# Side-chain changes in a minibinder against ribosomal protein uS9

## The target and its site

The target was bacterial uS9, a protein of the small ribosomal subunit. Its site combined a helical surface, bearing both nonpolar and charged side chains, with a basic and aromatic C-terminal tail.

Target sequence: MEKKFALATGRRKEATARVKITFEGKGRILINGRTLENYFPLIEHQYQIKRPLILTQMIDKIDVKARVSGGGVTGQAGAVSLGIARALVGLDPDLRSILRKEDLLTRDPRAKERKKYGQKGARRRFQWTKR

Starting minibinder, 94 residues: SRRERHRLLEDELYGLFQIAGEFMNSPDYDSLFKKADKQIEKIYEIAKKDPVLLKIFEEFLETYKSLKAKYDINNVIIIMLVFVQHMRNEMASQ

Structure prediction before any mutation:
Amino acid sequence: MEKKFALATGRRKEATARVKITFEGKGRILINGRTLENYFPLIEHQYQIKRPLILTQMIDKIDVKARVSGGGVTGQAGAVSLGIARALVGLDPDLRSILRKEDLLTRDPRAKERKKYGQKGARRRFQWTKR
Amino acid sequence: SRRERHRLLEDELYGLFQIAGEFMNSPDYDSLFKKADKQIEKIYEIAKKDPVLLKIFEEFLETYKSLKAKYDINNVIIIMLVFVQHMRNEMASQ
Repeated sequence: MEKKFALATGRRKEATARVKITFEGKGRILINGRTLENYFPLIEHQYQIKRPLILTQMIDKIDVKARVSGGGVTGQAGAVSLGIARALVGLDPDLRSILRKEDLLTRDPRAKERKKYGQKGARRRFQWTKR
Repeated sequence: SRRERHRLLEDELYGLFQIAGEFMNSPDYDSLFKKADKQIEKIYEIAKKDPVLLKIFEEFLETYKSLKAKYDINNVIIIMLVFVQHMRNEMASQ
């Protein structure tokens, strides 16, 4: 029997996100009852949240509802991203490999980025500084 | 060589990353799409020599074309960023 939904929790710093994904959706993403773009206007946060959906090719196939609380906006975006990734694995365990390879199932992705930072050439992509 | 290929590809991926930033800062989207299309072709010419990198590129290209046709600027930016990072991670794992 194909699963129609999955639930998961993501945490980042002091932020907690309770995430529900529903298969056979229209790609709608709601955060605390608001659209993704309304709740997270910065494109960097939208990228972070959509990345697990895009890499698994599920962006147009599922709906996401998330309740997020605690922490700051950046922590909340990370918590939602992790919650989505975990829910995707719950929906389809075969998705674990790509999500793990892309470090999307890790509570603190900056620890992985610090290891990559020691690699030559990677430094530029982590420095989206103000203009 | 494979190492030279990875260096060349990293340079062109950085070019695409910069174009994604230009989409965030300029409303001249038709000009930026022409620029992005040229950069994507440069990436193809390098990626096509590695079947794994080519597969990642083809998945990106399919989505990019669909979003471009819809003029969905926000998602064009996002798919380019996802693609750049995915390619970098794959090269690092090789």

All structures and outcomes described here were computed, and none came from a binding measurement.

In the starting model, binder helix 4 lay across the target's helices, from Ile43 and Tyr47 to Lys101 and Glu102, while binder helix 1 reached the tail around Trp128. Each mutant was compared with the reference, meaning the best design up to that point, initially the starting sequence.

## The centre of helix 4 and the helix 3 flank

The binder change Leu81→Phe gave a mutant expected to be a far weaker binder. Leu81, in helix 4, had rested against target Tyr47 and Trp128, whereas the mutant could not be placed reliably on the target. A rigid ring may have been too large for the space that leucine filled between these aromatic residues.

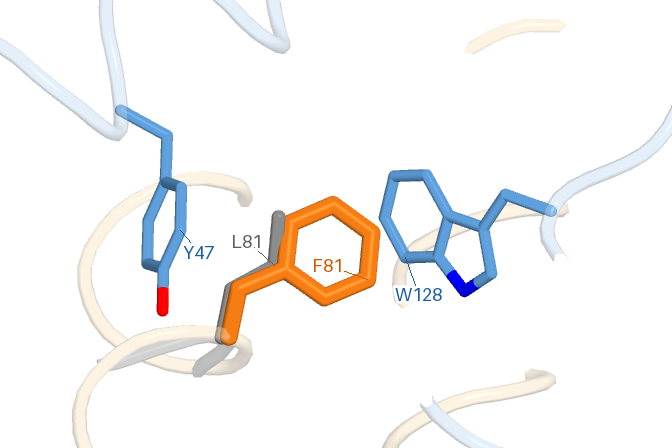
Leu81→Phe laid onto the earlier design's pose beside target Tyr47 and Trp128, with the old side chain gray, the new one orange and target residues blue. Only one of the repeated predictions is pictured each time, with dashes for its possible hydrogen bonds; the text follows the consensus of the predictions, so the two can differ.

With Glu59→Ala, in helix 3, the design was expected to be a stronger binder, and it became the reference. Glutamate had formed a hydrogen bond with target Gln57. Alanine made no lasting contact, and binder His86 also lost touch with target Glu102. These losses did not explain the gain, although alanine's preference for helices may have contributed. All later mutants carried Ala59.

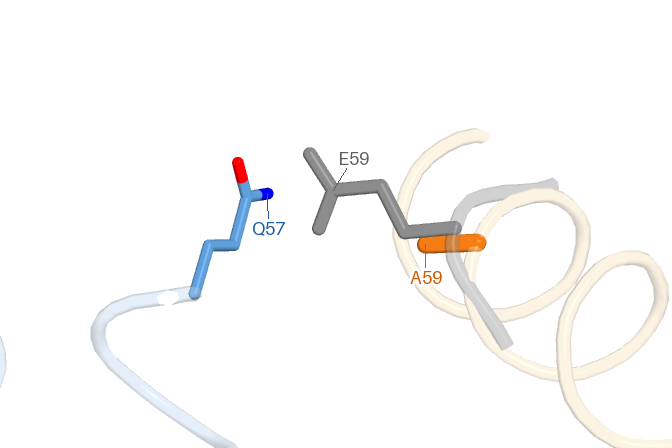
Glu59→Ala beside target Gln57.

## The end of helix 4 and the approach to the tail

Arg88→Met was expected to make a weaker binder. The helix 4 arginine had leaned on target Tyr117, but methionine found no consistent partner, and binder Met24 parted from target Ile43. This position may have suited a polar side chain better than a nonpolar one.

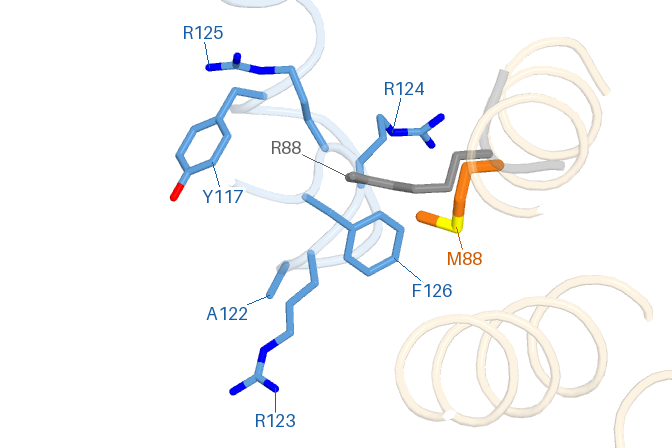
Arg88→Met with target Tyr117 and Ala122 through Phe126.

One residue along, Asn89→Tyr was expected to yield a much weaker binder. Asparagine had sat against target Glu102 and hydrogen-bonded to it, and with tyrosine no dependable complex emerged. Tyrosine can also donate a hydrogen bond, but its hydroxyl probably lay too far from the backbone to replace the short amide.

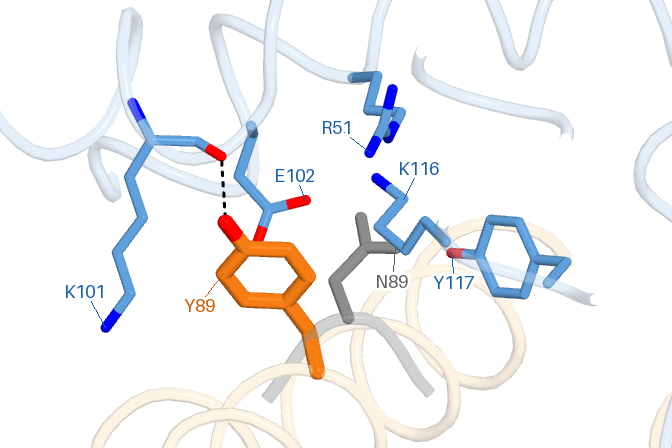
Asn89→Tyr with target Arg51, Lys101, Glu102, Lys116 and Tyr117.

The helix 1 mutant Tyr14→Lys was expected to bind about as well as the reference and was not retained. Tyrosine's contact with target Arg125 disappeared, lysine formed no steady replacement, and the binder shifted. That contact apparently contributed little in this arrangement.

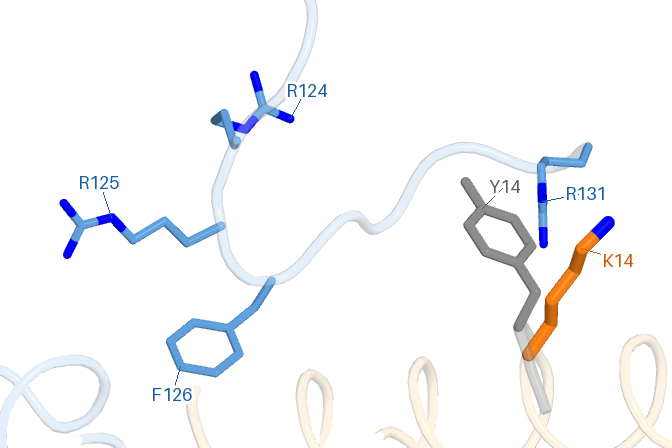
Tyr14→Lys near target Arg124, Arg125, Phe126 and Arg131.

Arg88→His left predicted binding essentially unchanged, so arginine stayed. In place of arginine's contact with target Tyr117, histidine only grazed target Ala122. Since methionine had also lost Tyr117 and fared worse, polarity may have mattered more here than that particular contact.

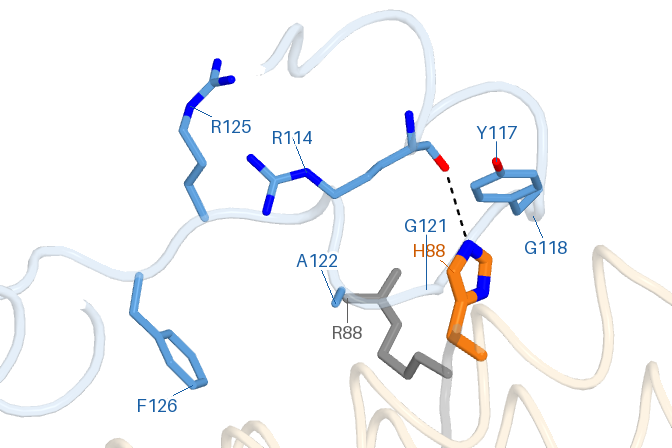
Arg88→His with target residues including Tyr117, Ala122 and Arg125.

## Helix 4 against the target's helices

For His86→Met, the expectation was a far weaker binder. Histidine had lain against target Leu55, and the mutant had no well-defined bound position. Methionine would ordinarily suit a leucine neighbour, so this contact did not explain the result, though the ring's shape or polarity may have mattered.

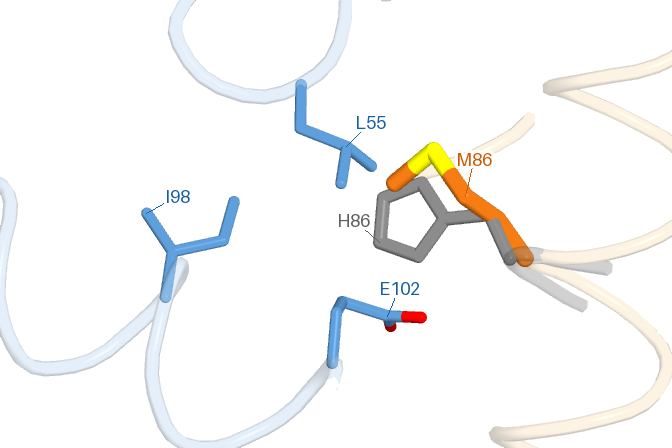
His86→Met beside target Leu55, Ile98 and Glu102.

The Val82→Phe mutant was expected to be a weaker binder. Phenylalanine touched the same target residues as valine, namely Tyr47, Arg51, Ile54 and Leu55, but the binder moved. Its Met24, Leu81 and His86 lost target Ile43, Trp128 and Leu55, respectively. New hydrogen bonds to target Gln57 and a contact from binder Tyr14 to target Trp128 did not compensate. The larger ring seemed to have levered its neighbours out of place.

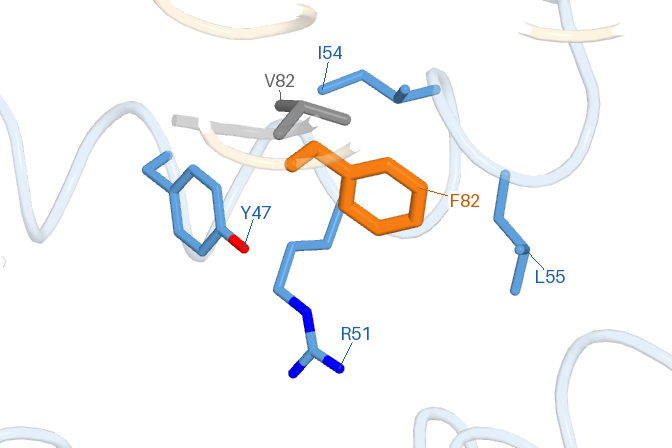
Val82→Phe among target Tyr47, Arg51, Ile54 and Leu55.

Asn89→Met produced what was expected to be a much weaker binder. Methionine still touched target Glu102, but the hydrogen bond was gone and the binder was displaced. Simply occupying the space beside this carboxylate appeared insufficient.

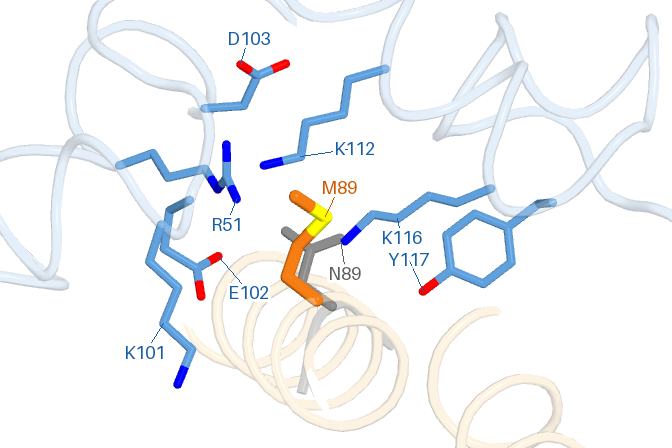
Asn89→Met with target residues including Arg51, Lys101, Glu102 and Asp103.

Toward the other end of helix 4, Asn74→Glu was expected to give a far weaker binder. Asparagine had touched target Ile43 and hydrogen-bonded to target Gln46. In the altered complex, glutamate kept neither interaction and lay near target Glu37. Both the loss of the neutral amide and repulsion between the carboxylates could have contributed.

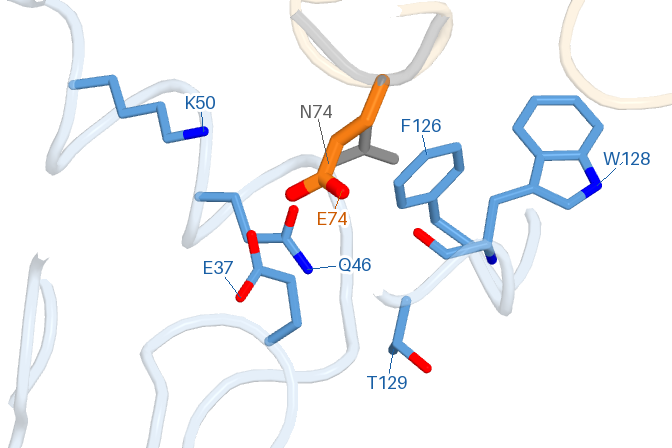
Asn74→Glu, with the old binder laid onto the new pose, near target residues including Glu37, Gln46 and Lys50.

With Ile78→Ser, a weaker binder was expected. Isoleucine had nestled among target Ile43, Gln46, Tyr47 and Lys50, whereas serine touched Tyr47 and hydrogen-bonded to Lys50. The repositioned binder gained interactions with target Gln57 and Asp60, including a salt bridge from binder Lys70, but its Met24, Asn74 and Val82 lost their links to target Ile43, Gln46 and Tyr47, respectively. The added polar contacts apparently could not replace the central nonpolar packing.

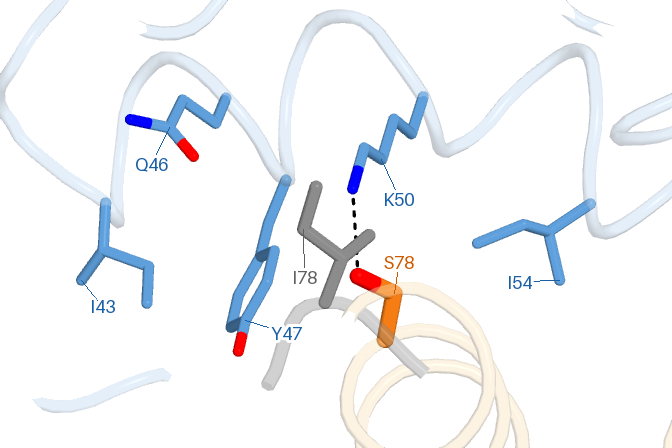
Ile78→Ser among target Ile43, Gln46, Tyr47, Lys50 and Ile54.

## The contact faces of helices 1 and 4

Phe17→Asn, in helix 1, was expected to result in a weaker binder. The phenyl ring had lain against target Phe126 and Trp128, and asparagine held no stable contact. A small polar amide was presumably a poor match for these broad aromatic surfaces.

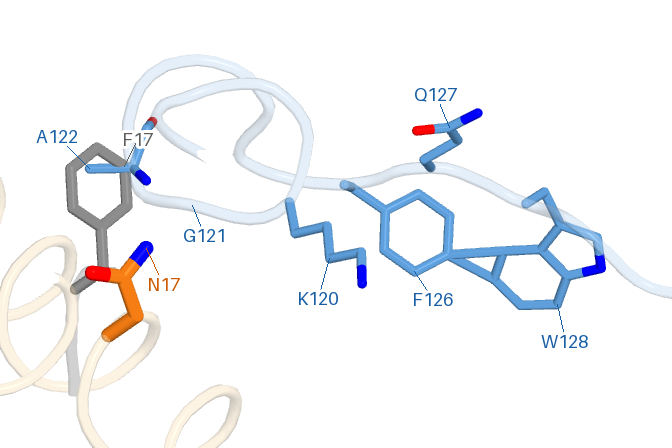
Phe17→Asn with target residues including Phe126, Gln127 and Trp128.

The helix 4 mutant Ile78→Val was expected to be a much weaker binder. Isoleucine's contacts with target Ile43, Gln46, Tyr47 and Lys50 gave way to an uncertain placement of the whole binder. Valine is only one carbon smaller, which suggested a demanding fit. Why it fared worse than serine was unclear, although it could not offer serine's hydrogen bond.

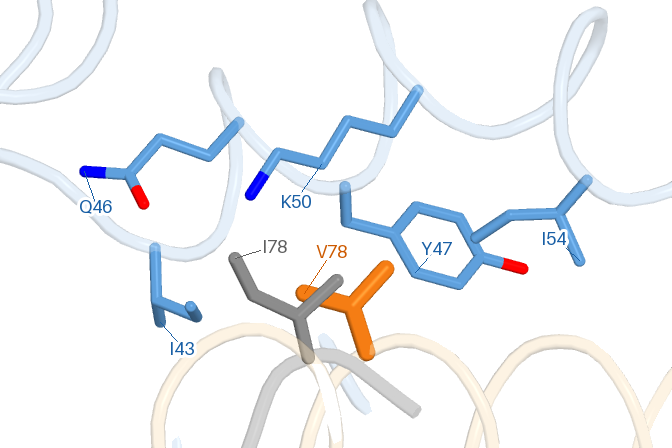
Ile78→Val with target Ile43, Gln46, Tyr47, Lys50 and Ile54.

After the change Phe17→Tyr, the design was expected to be a far weaker binder. Tyrosine retained contact with target Phe126 and Trp128 and added a hydrogen bond to the Phe126 backbone. As the complex rearranged, binder Glu10, Tyr14 and Val84 met target Trp128, while binder Leu81 left it and binder Met24 left target Ile43. These contacts did not account for so large a loss, though accommodating the hydroxyl may have been costly.

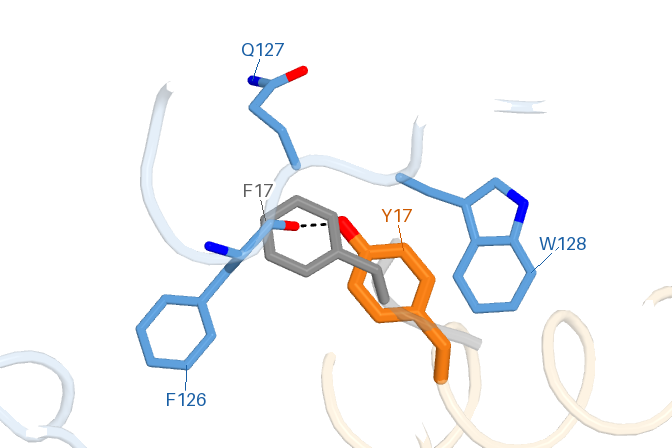
Phe17→Tyr beside target Phe126, Gln127 and Trp128.

Asn89→Arg was expected to make a much weaker binder. Asparagine's hydrogen bond to target Glu102 was replaced by salt bridges with target Glu102 and Asp103, but the new positive charge also approached target Arg51, and the binder moved. Repulsion may have played a part. Taken with tyrosine and methionine, however, this result pointed to a need for a short polar side chain.

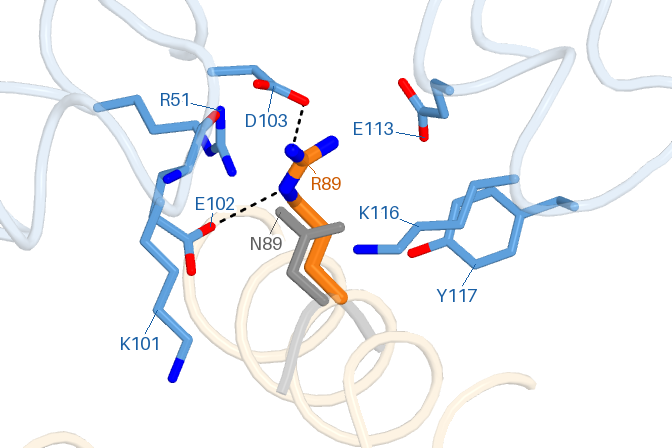
Asn89→Arg with target residues including Arg51, Glu102 and Asp103.

For Ile78→Trp, a far weaker binder was expected. No convincing bound arrangement was found, probably because the indole overfilled isoleucine's niche among target Ile43, Gln46, Tyr47 and Lys50. Both smaller and larger replacements had thus fallen short at this position.

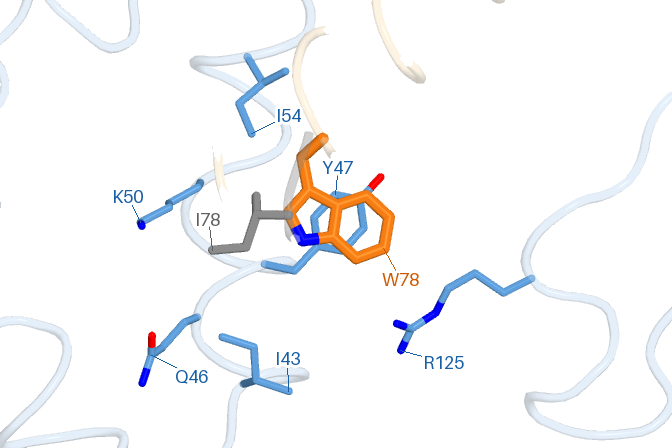
Ile78→Trp with target Ile43, Gln46, Tyr47, Lys50, Ile54 and Arg125.

## The backbone and rings of the target's tail

The helix 1 mutant Gly21→Lys was expected to be a stronger binder and became the reference. Glycine had lacked a regular partner, whereas lysine hydrogen-bonded to the backbone of target Phe126. The complex shifted, bringing binder Glu10, Tyr14 and Val84 against target Trp128, while binder Leu81 and Met24 lost target Trp128 and Ile43, respectively. The same exchanges, and a bond to the same residue's backbone, had accompanied Phe17→Tyr, so contacts alone did not explain the gain. Lysine may have reached the tail with less strain, and replacing glycine may have steadied the helix.

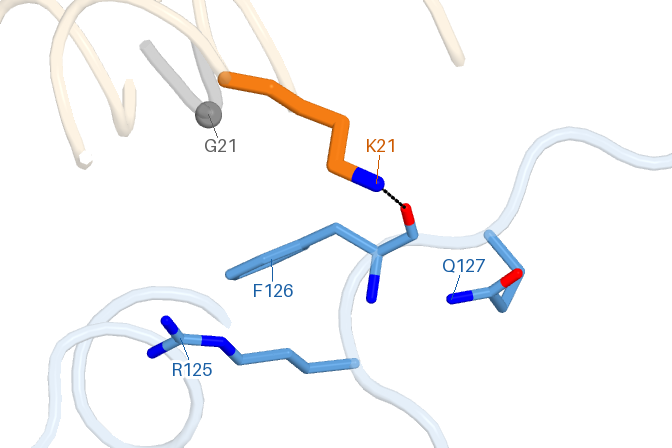
Gly21→Lys beside target Arg125, Phe126 and Gln127.

Made in the reference carrying Lys21, Arg88→Phe was expected to give a weaker binder. Here arginine had rested on target Trp128 and hydrogen-bonded to the backbone of target Thr129, despite the like charge of target Arg131 nearby. Phenylalanine met target Phe126 instead, as did binder Val84 in the shifted complex. Binder Met24 and Leu81 recovered their earlier partners, but binder Glu10 and Tyr14 lost target Trp128, and binder Phe17 lost target Gln127. As with methionine, a nonpolar side chain seemed less suitable here.

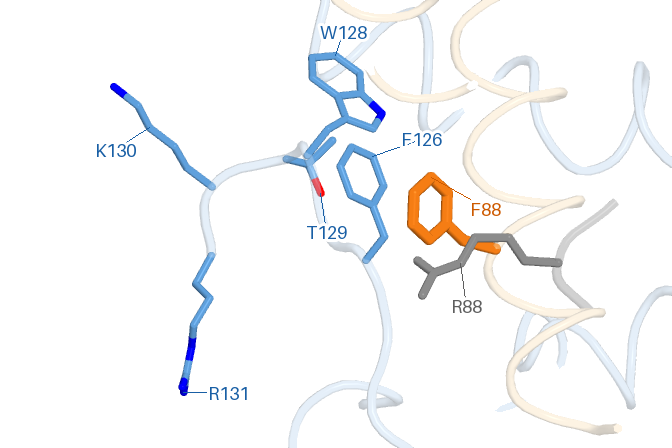
Arg88→Phe with target Phe126, Trp128, Thr129, Lys130 and Arg131.

## The whole interface

The best design overall carried Gly21→Lys/Glu59→Ala. It was expected to be a far stronger binder than the starting design, and its interface was modelled with confidence.

Final sequence: SRRERHRLLEDELYGLFQIAKEFMNSPDYDSLFKKADKQIEKIYEIAKKDPVLLKIFEAFLETYKSLKAKYDINNVIIIMLVFVQHMRNEMASQ

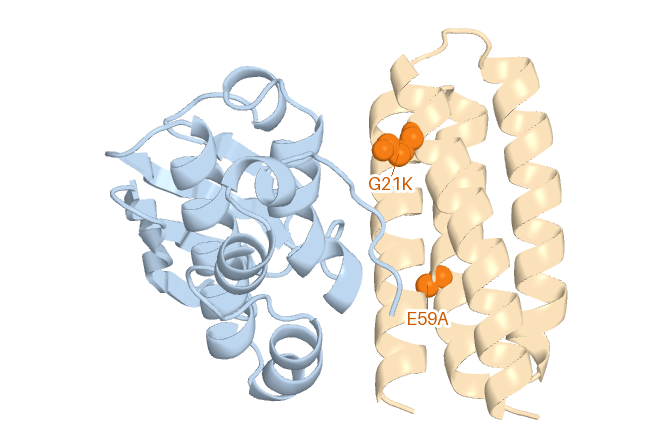
The final complex, with the target pale blue, the binder pale orange and the side chains of Gly21→Lys/Glu59→Ala as orange spheres.

On the target's helices, the predictions favored closely fitted aliphatic side chains at binder Ile78, Leu81 and Val82, gathered around target Tyr47, with binder His86 against target Leu55. Short neutral amides were preferred on either side, binder Asn74 for target Gln46 and binder Asn89 for target Glu102. Binder Asn75 and Glu90 added polar links to target Lys50 and Lys101, but were never varied.

At the target's tail, the predictions favored binder Phe17 against the rings of Phe126 and Trp128, a lysine at binder position 21 able to reach the backbone, and a polar residue such as arginine at binder position 88. On helix 3, alanine was preferred to glutamate at position 59. The predictions argued against aromatic bulk at binder positions 78, 81 and 82, smaller side chains at 78, longer ones at 89, negative charge at 74, methionine at 86 and added polarity at 17. Extra hydrogen bonds or salt bridges were no assurance of stronger predicted binding when they came at the expense of these fits.